The target is a protein containing an RsuA/RluA-like pseudouridine synthase domain, a fold associated with converting uridine to pseudouridine in RNA. The site is a patch of strands and loops near its C-terminus, joined by a short stretch from the N-terminus.

Target sequence: MFREQRGDKRYLALVPGIWKEKSLQVTLPLYKYLTPEGERRVRIAKGRDLQSPEVKPAETHFRLKQQYPGYALVEARLKTGRTHQIRVHLAALGYPIIGDDKYGDFALNKSLATSRRLERMFLHAVSMRCKHPVSGDPLAIEAPLPDALASFLHAIESDKP

Starting design, a 93-residue helical minibinder: SRELSEEDERFLREIARDAAREVSESEGGLSEEEIEELVEEALAFLKSPDGEFIADTFLKHYKNAPPSEREQYKRFFLKFLRQFFELYRRAKR

Computed backbone of the complex, before any changes:
């Protein structure tokens, strides 16, 4: 029948720096646009953007999972599912996702690719919950953290503050 | 987004069939017809609004993973489908 628990989606992201809030709600609306090269991009809507029909409401809830030396692991819970929502919200907060090739800190990403061989964005869908369509019982799937990301966390855990 | 390529659908069917055979082994022999009925039920779910995000998430993780990690994602998805079949069969009893 109806699935009240549908869409409980959570992600893990790794960001540089010190995360100052235990939890944080971000409701900044998003604006989709094309670059001069024809690439689709997203930014926080502001100024003239707010008059455009391309502006969409967005809401992400962040919670600190673990603070490492120089990095914070945060959990993102999506209230809306806009294109690149987590990436743009975190970048706007000053916490660009490690390894993000569109909205990230490109100099830092280049350094980390060399020194620690991180070859992907540290953004991982962790869990999803719904109800079984016939029995009504809870169903959940929890995706394991990719080895490359787990190894990266292990490596930075031994870094000294 | 919700549209599965023929390759993706075939892949999901193979995993679902593997999961149904595992259920058959643990609960006592299902006929090939019963296995295919479970497979079709799983595919119907994975194409439904509630199941499509699960299918899309698995496919994305699997395709983006290096070869050394793909079996891990496949095993987790197979475990999910086994749970799906066990609940389905229990509800049909």
């Amino acid at each position: 029948m109806f699935r009240e628990q549908r869409g409980d989606k959570r992600y893990l992201a790794l960001v540089p720096g010190i995360w100052k809030e235990k939890s944080l709600q971000v409701t900044l609306p998003l604006y989709k646009y094309l670059t001069p090269e024809g690439e689709r991009r997203v930014r926080i809507a502001k100024g003239r953007d707010l008059q455009s029909p391309e502006v969409k409401p967005a809401e992400t809830h962040f919670r600190l999972k673990q603070q490492y030396p120089g990095y914070a692991l945060v959990e993102a819970r999506l209230k809306t599912g806009r294109t690149h929502q987590i990436r743009v919200h975190l970048a706007a907060l000053g916490y660009p996702i490690i390894g993000d090739d569109k909205y990230g800190d490109f100099a830092l990403n280049k350094s980390l690719a060399t020194s620690r061989r991180l070859e992907r964005m540290f953004l991982h869908a962790v869990s999803m919950r719904c109800k079984h369509p016939v029995s009504g019982d809870p169903l959940a799937i929890e995706a394991p953290l990719p080895d490359a990301l787990a190894s990266f966390l292990h490596a930075i855990e031994s870094d000294k503050p | 987004s919700r549209e599965l390529s023929e390759e993706d659908e075939r892949f999901l069917r193979e995993i679902a069939r593997d999961a149904a055979r595992e259920v058959s082994e643990s609960e006592g022999g299902l006929s090939e017809e019963e296995i295919e009925e479970l497979v079709e039920e799983a595919l119907a779910f994975l194409k439904s609004p509630d199941g499509e995000f699960i299918a899309d998430t698995f496919l994305k993780h699997y395709k983006n993973a290096p070869p050394s990690e793909r079996e891990q994602y496949k095993r987790f998805f197979l475990k999910f489908l086994r749970q799906f079949f066990e609940l389905y069969r229990r509800a049909k009893r």

All structures and outcomes here are computed, with each effect inferred by comparing modelled interfaces, so none is a measurement.

The target's strands present M128, L139 and I141. A loop running from H132 to S135 lies on one side, and P144, P146 and the acidic D147 on the other. The binder faces this surface mainly with its third and fourth helices.

The first variant combines F45K, F77Y and F84H, and predicted binding goes far down. In the starting design, binder F45 rests on target P133 and L139, F84 on H132 and P133, and F77 grazes I141. The variant cannot be placed reliably on the target. Adding polarity to a largely nonpolar contact is a plausible cause, though no single substitution can be blamed.

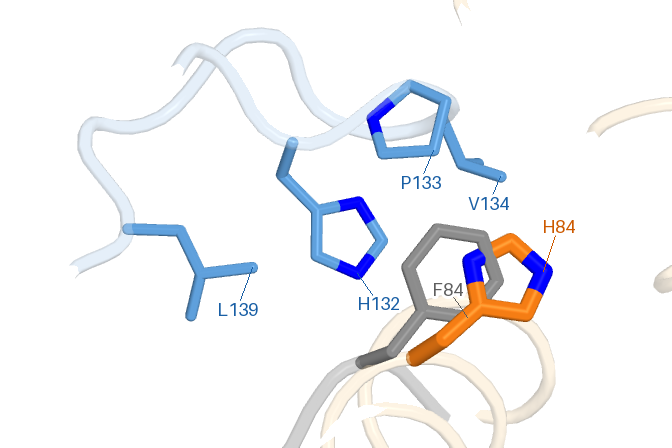
F84H beside target H132, P133, V134 and L139, with the old side chain gray, the new one orange and target residues blue. Dashes in these pictures mark polar contacts in a single prediction; only those that persist from model to model count as bonds in the text.

Applied to the starting design, F45L with F77L is predicted to be detrimental. Again no dependable binding mode emerges. Leucine keeps both positions hydrophobic, so the size or flat shape of a ring may matter at one or both.

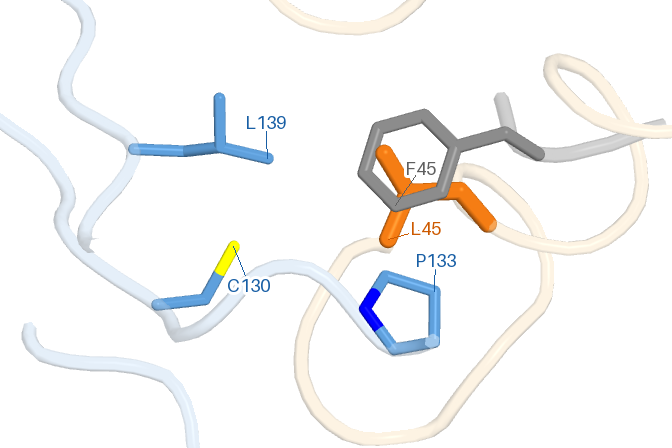
F45L with target C130, P133 and L139.

With F53E and Q83W, modelled binding is worse than that of the starting design. Binder F53 lies against target R6, K9 and M128; glutamate keeps M128 and forms a salt bridge with K9, but gives up R6. Binder W83 adds target A140 to the L139 contact that glutamine makes. An exposed salt bridge may be poor compensation for a ring covering methionine and the long stems of basic residues.

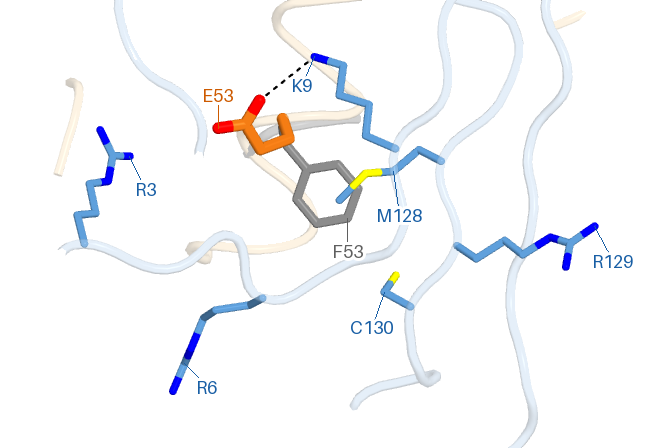
F53E with target R6, K9, M128 and their neighbours.

The predicted affinity of the H61R, Q72K and L87G variant comes out ahead. Binder H61 only brushes the target, whereas R61 hydrogen-bonds to target H124 and the backbone of A125 and P144. Binder K72 keeps glutamine's contact with target P144 and adds a salt bridge to D147. G87 gives up leucine's packing against target H132 and D137. The new polar bonds could explain the gain, but the credit cannot be divided. All three substitutions carry forward.

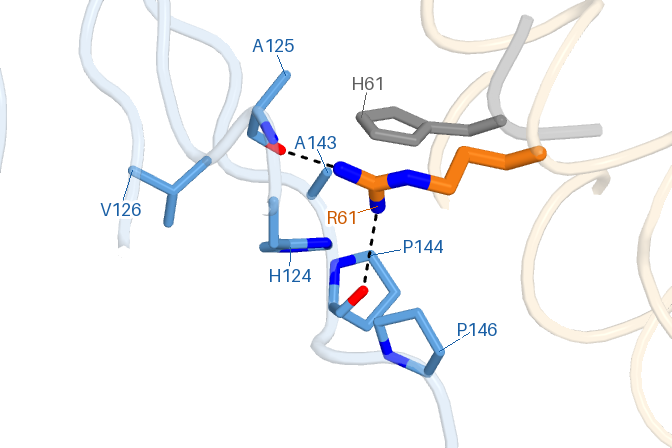
H61R with target H124, A125, P144 and nearby residues.

With S48K and F53H, expected binding goes down. Binder position 48 makes no lasting contact as serine or lysine. At 53, histidine retains target K9 and M128 but loses Y11 and A125, which phenylalanine reaches in the best design so far. The smaller, more polar ring probably covers this patch less well.

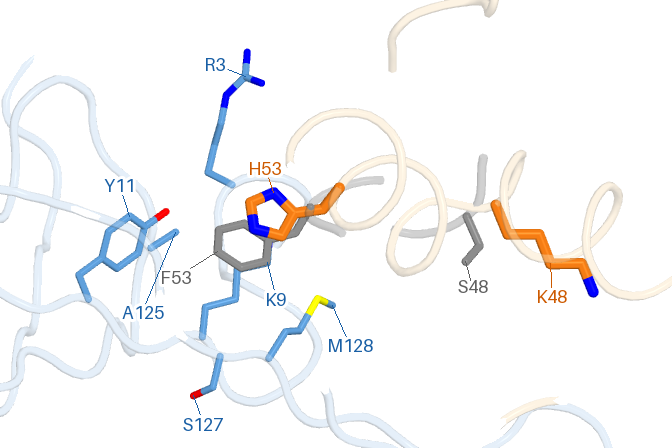
F53H, from the variant that also carries S48K, with target K9, Y11, A125 and M128.

Together, D50E and Y88N are predicted to be strongly detrimental. Binder D50 sits against target R6, M128 and C130 and hydrogen-bonds to the G7 backbone. Binder Y88 leans on target V134 and makes a backbone hydrogen bond with H132. The variant has no trustworthy placement, so either the longer acid or the missing ring could be responsible.

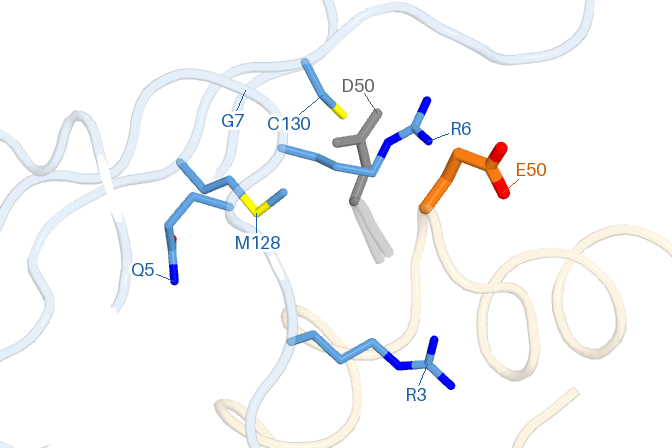
D50E with target R6, G7, M128 and C130.

After R61K, Y73L and F80M, computed binding is far worse than that of the best design so far. Lysine lacks the forked group with which binder R61 can bond to several partners. The other substitutions remove rings that rest on target P144 (binder Y73) and on L139 and I141 (binder F80). With no credible complex to inspect, these costs cannot be separated.

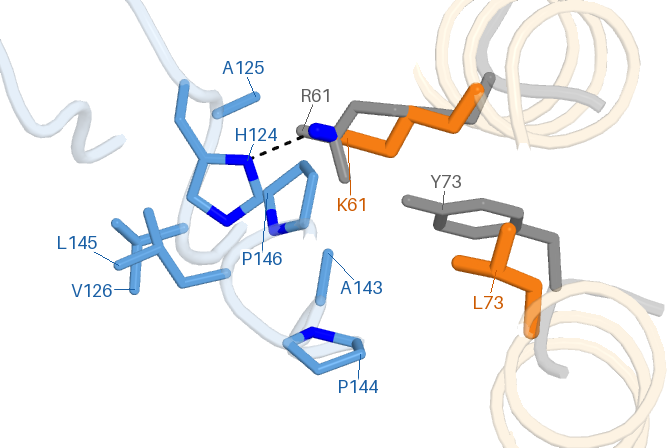
R61K and Y73L with target H124, A125 and A143 through P146.

The predicted affinity of the A91L variant comes out behind. Leucine touches the same target residues as alanine, V134 and S135, while distant binder D50 loses its hold on target G7 and C130. Extra bulk against this loop may nudge the whole binder out of position.

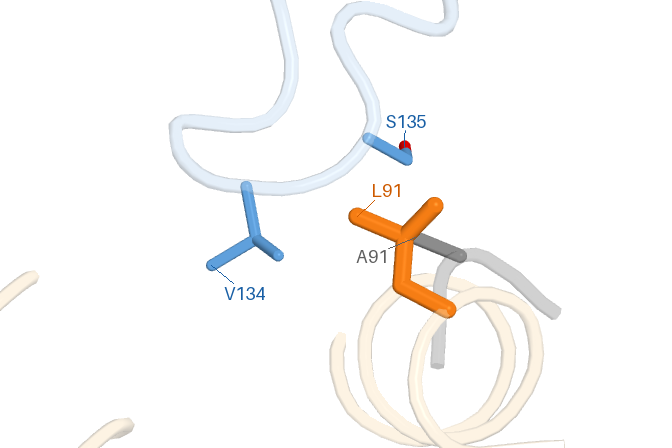
A91L with target V134 and S135.

With F76A, predicted binding goes up. Binder F76 lies across target I141, A143 and P144, whereas alanine only skims I141 and E142. Its neighbours gain, however: binder T57 meets target M128, F77 settles on I141, and Y73 hydrogen-bonds to the P144 backbone. Binder F45 loses target L139, and D50 loses G7 and M128. The ring may have been propping the helices away from a better fit. F76A joins the best design so far.

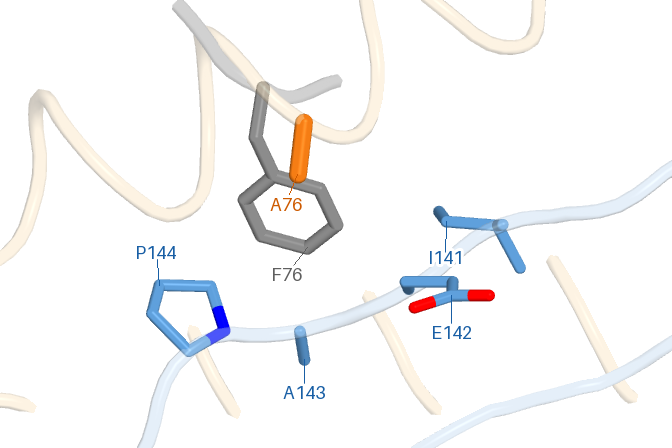
F76A with target I141, E142, A143 and P144.

The combination of F53L, E69Q and F84Y is predicted to be very detrimental. Binder L53 keeps target M128 but loses K9. Binder E69 hydrogen-bonds to the backbone of target D147, while Q69 hardly reaches it, and binder K72 and Y73 lose their bonds to the target backbone at L145 and P144. Y84 reproduces phenylalanine's contacts, so the visible damage lies around the other two substitutions.

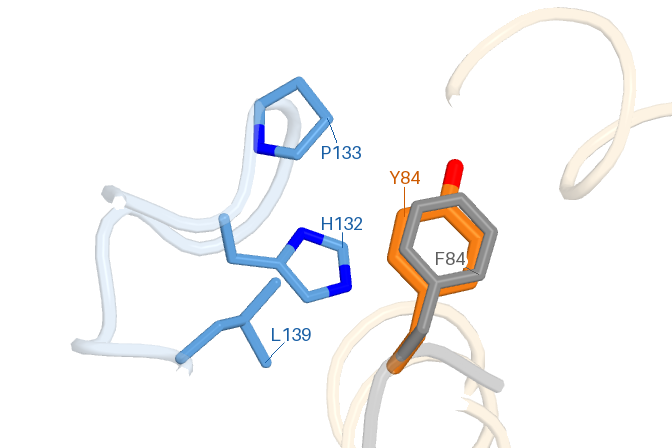
F84Y with target H132, P133 and L139.

Modelled binding after I54L, E69K and Y73F is far worse than that of the best design so far. Binder I54 fits against target M128 and I141, and E69 and Y73 bond to the target backbone at D147 and P144. The variant finds no convincing position. Lysine might seem a better neighbour for D147, but it cannot accept a hydrogen bond as glutamate can, and phenylalanine lacks tyrosine's hydroxyl. Any of the three could contribute.

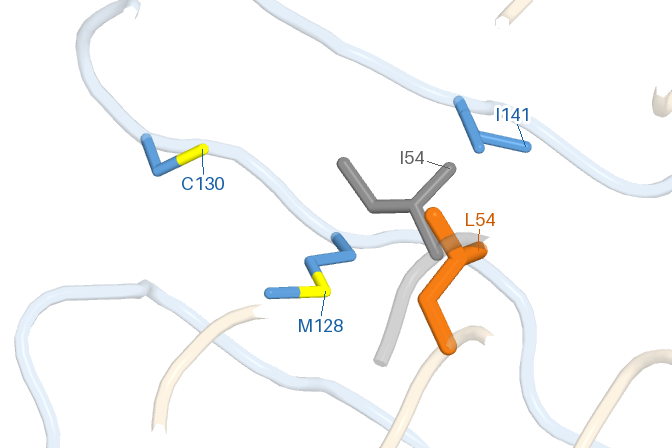
I54L with target M128, C130 and I141.

The expected affinity of the G51P and Y88S variant comes out far behind. Binder G51 is a loop residue with no persistent target contact, while Y88 covers target V134. The resulting complex is too uncertain to read. Proline restricts the loop, and serine is too short to replace the ring.

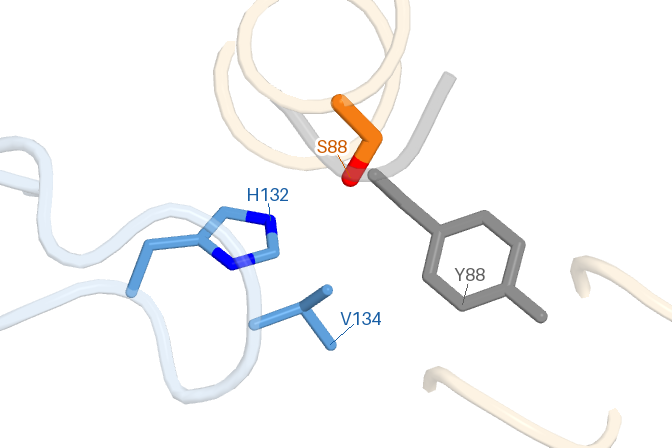
Y88S with target H132 and V134, the variant laid onto the earlier design's pose.

With G51P alone, predicted binding goes down. Proline also stays clear of the target; binder P49 loses target R6, while F45 regains L139. The loop may need glycine's conformational freedom. This loss is milder than the previous one, suggesting that Y88S adds a cost of its own.

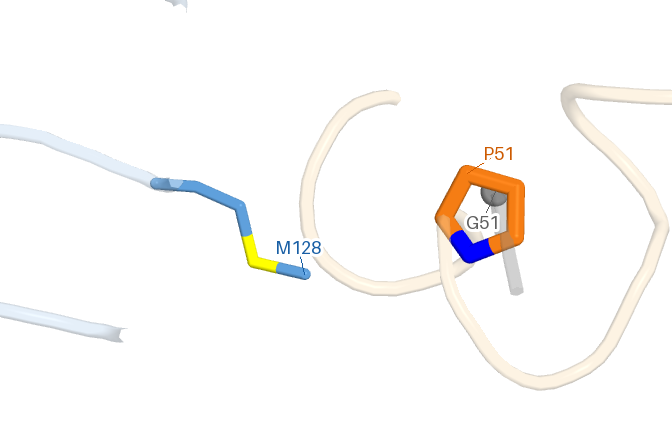
G51P with target M128.

Applied together, F11A and R61H are predicted to be beneficial. Binder position 11, in the first helix, has no regular target contact in either form. By now binder R61 merely rests on target H124, whereas the restored histidine packs against H124 and A125 and hydrogen-bonds to the A125 backbone. The compact ring may suit the fit reached after F76A, though an indirect effect of F11A is possible. Both substitutions are kept.

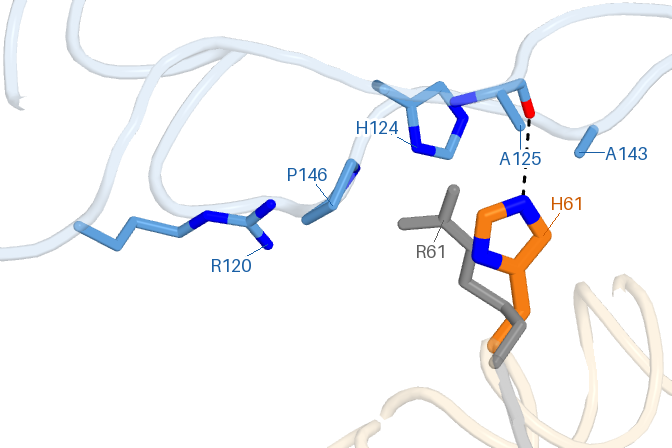
R61H with target R120, H124, A125, A143 and P146.

After E69L and G87L, computed binding is on par with that of the best design so far. Binder L69 trades the bond to target D147 for packing on P146, and binder K72 loses its salt bridge and backbone bond. Binder L87 fills in against target H132, D137 and L139. Added packing may offset the lost polar bonds. Neither substitution is kept.

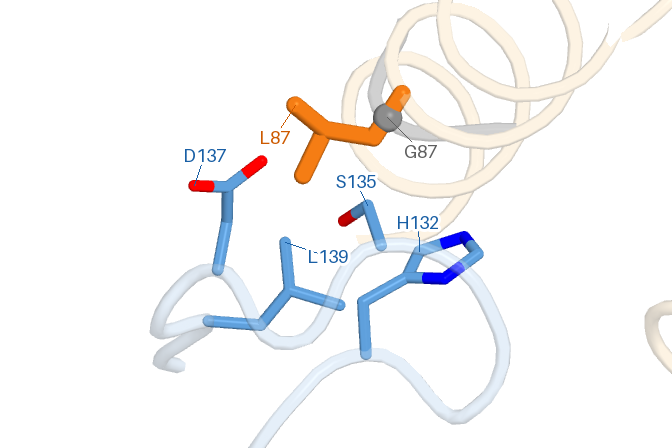
G87L with target H132, S135, D137 and L139.

The predicted affinity of the G87T variant comes out about even. Threonine packs on target H132 and hydrogen-bonds to S135 and D137, where glycine makes almost no contact. However, binder Y88 loses its backbone bond with target H132, and A91 slips off V134. The changes appear to cancel, and glycine stays.

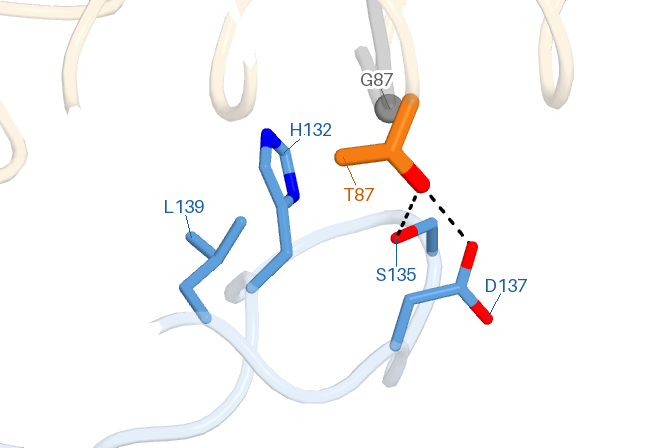
G87T with target H132, S135, D137 and L139.

With E69N and A91H, expected binding goes down. Binder N69 still touches target D147 and removes the clash of like charges, but loses the backbone hydrogen bond. Binder H91 reaches only the same target V134 and S135 as alanine. The lost bond or the added bulk, which also fares poorly in A91L, could be the cause.

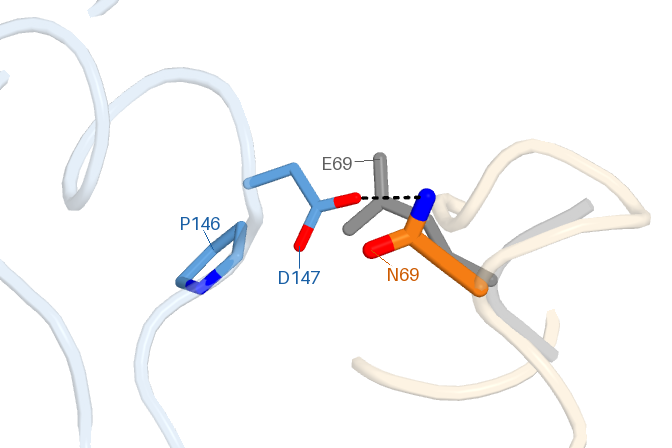
E69N with target P146 and D147.

I54W is predicted to be highly detrimental. Binder I54 now touches just target M128, and tryptophan extends to R129, C130 and I141. Yet binder T57 loses target M128, H61 loses A125 and F80 loses A140. The large ring probably acts as a wedge, gaining contacts at its neighbours' expense.

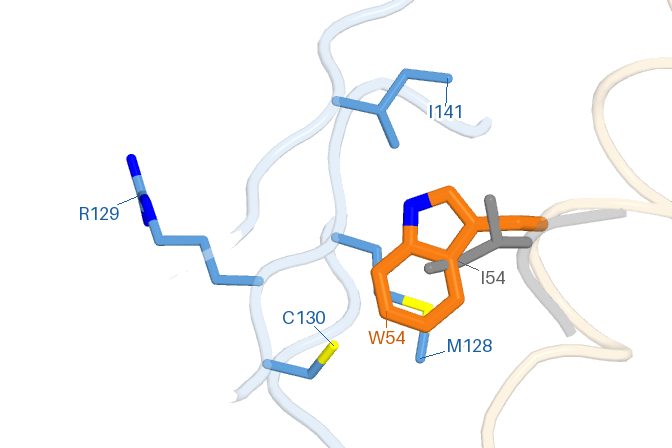
I54W with target M128, R129, C130 and I141.

The best design overall carries F11A, Q72K, F76A and L87G, with position 61 back at histidine. It has a confidently modelled interface and is predicted to bind far better than the starting design.

Final sequence: SRELSEEDERALREIARDAAREVSESEGGLSEEEIEELVEEALAFLKSPDGEFIADTFLKHYKNAPPSEREKYKRAFLKFLRQFFEGYRRAKR

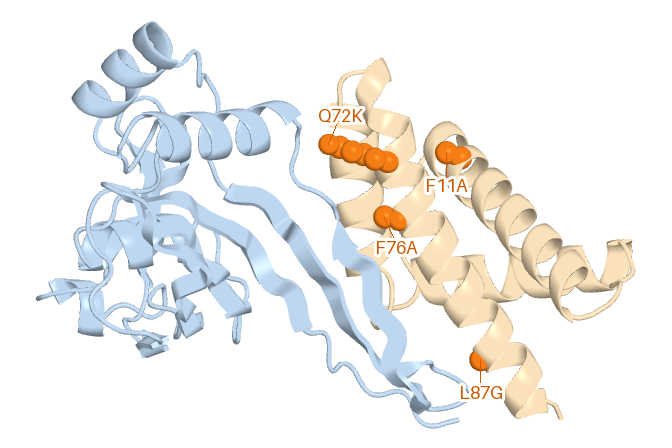
The final complex, with the target pale blue, the binder pale orange and side chains that differ from the start as orange spheres.

The predictions favor a close-fitting hydrophobic centre on this target. Binder F53, I54 and T57 cover target M128, F77 and F80 cover the L139 to I141 strand, and F45, F84 and Y88 hold the H132 to V134 loop. Keep these rings, although the evidence for them comes from combined substitutions. At the polar edge, the models favor binder H61 bonding to the target backbone at A125, Y73 at P144 and E69 at D147, with K72 pairing with the D147 side chain. Binder R90 supplies a further salt bridge to target D137.

Avoid excess bulk: the predictions prefer alanine at binder positions 76 and 91, and isoleucine over tryptophan at 54. Keep glycine rather than proline at 51. Position 87 tolerates threonine, and leucine alongside E69L, with no predicted gain. Judge each new contact by what it does to its neighbours, since here a side chain that touches more of the target often displaces others.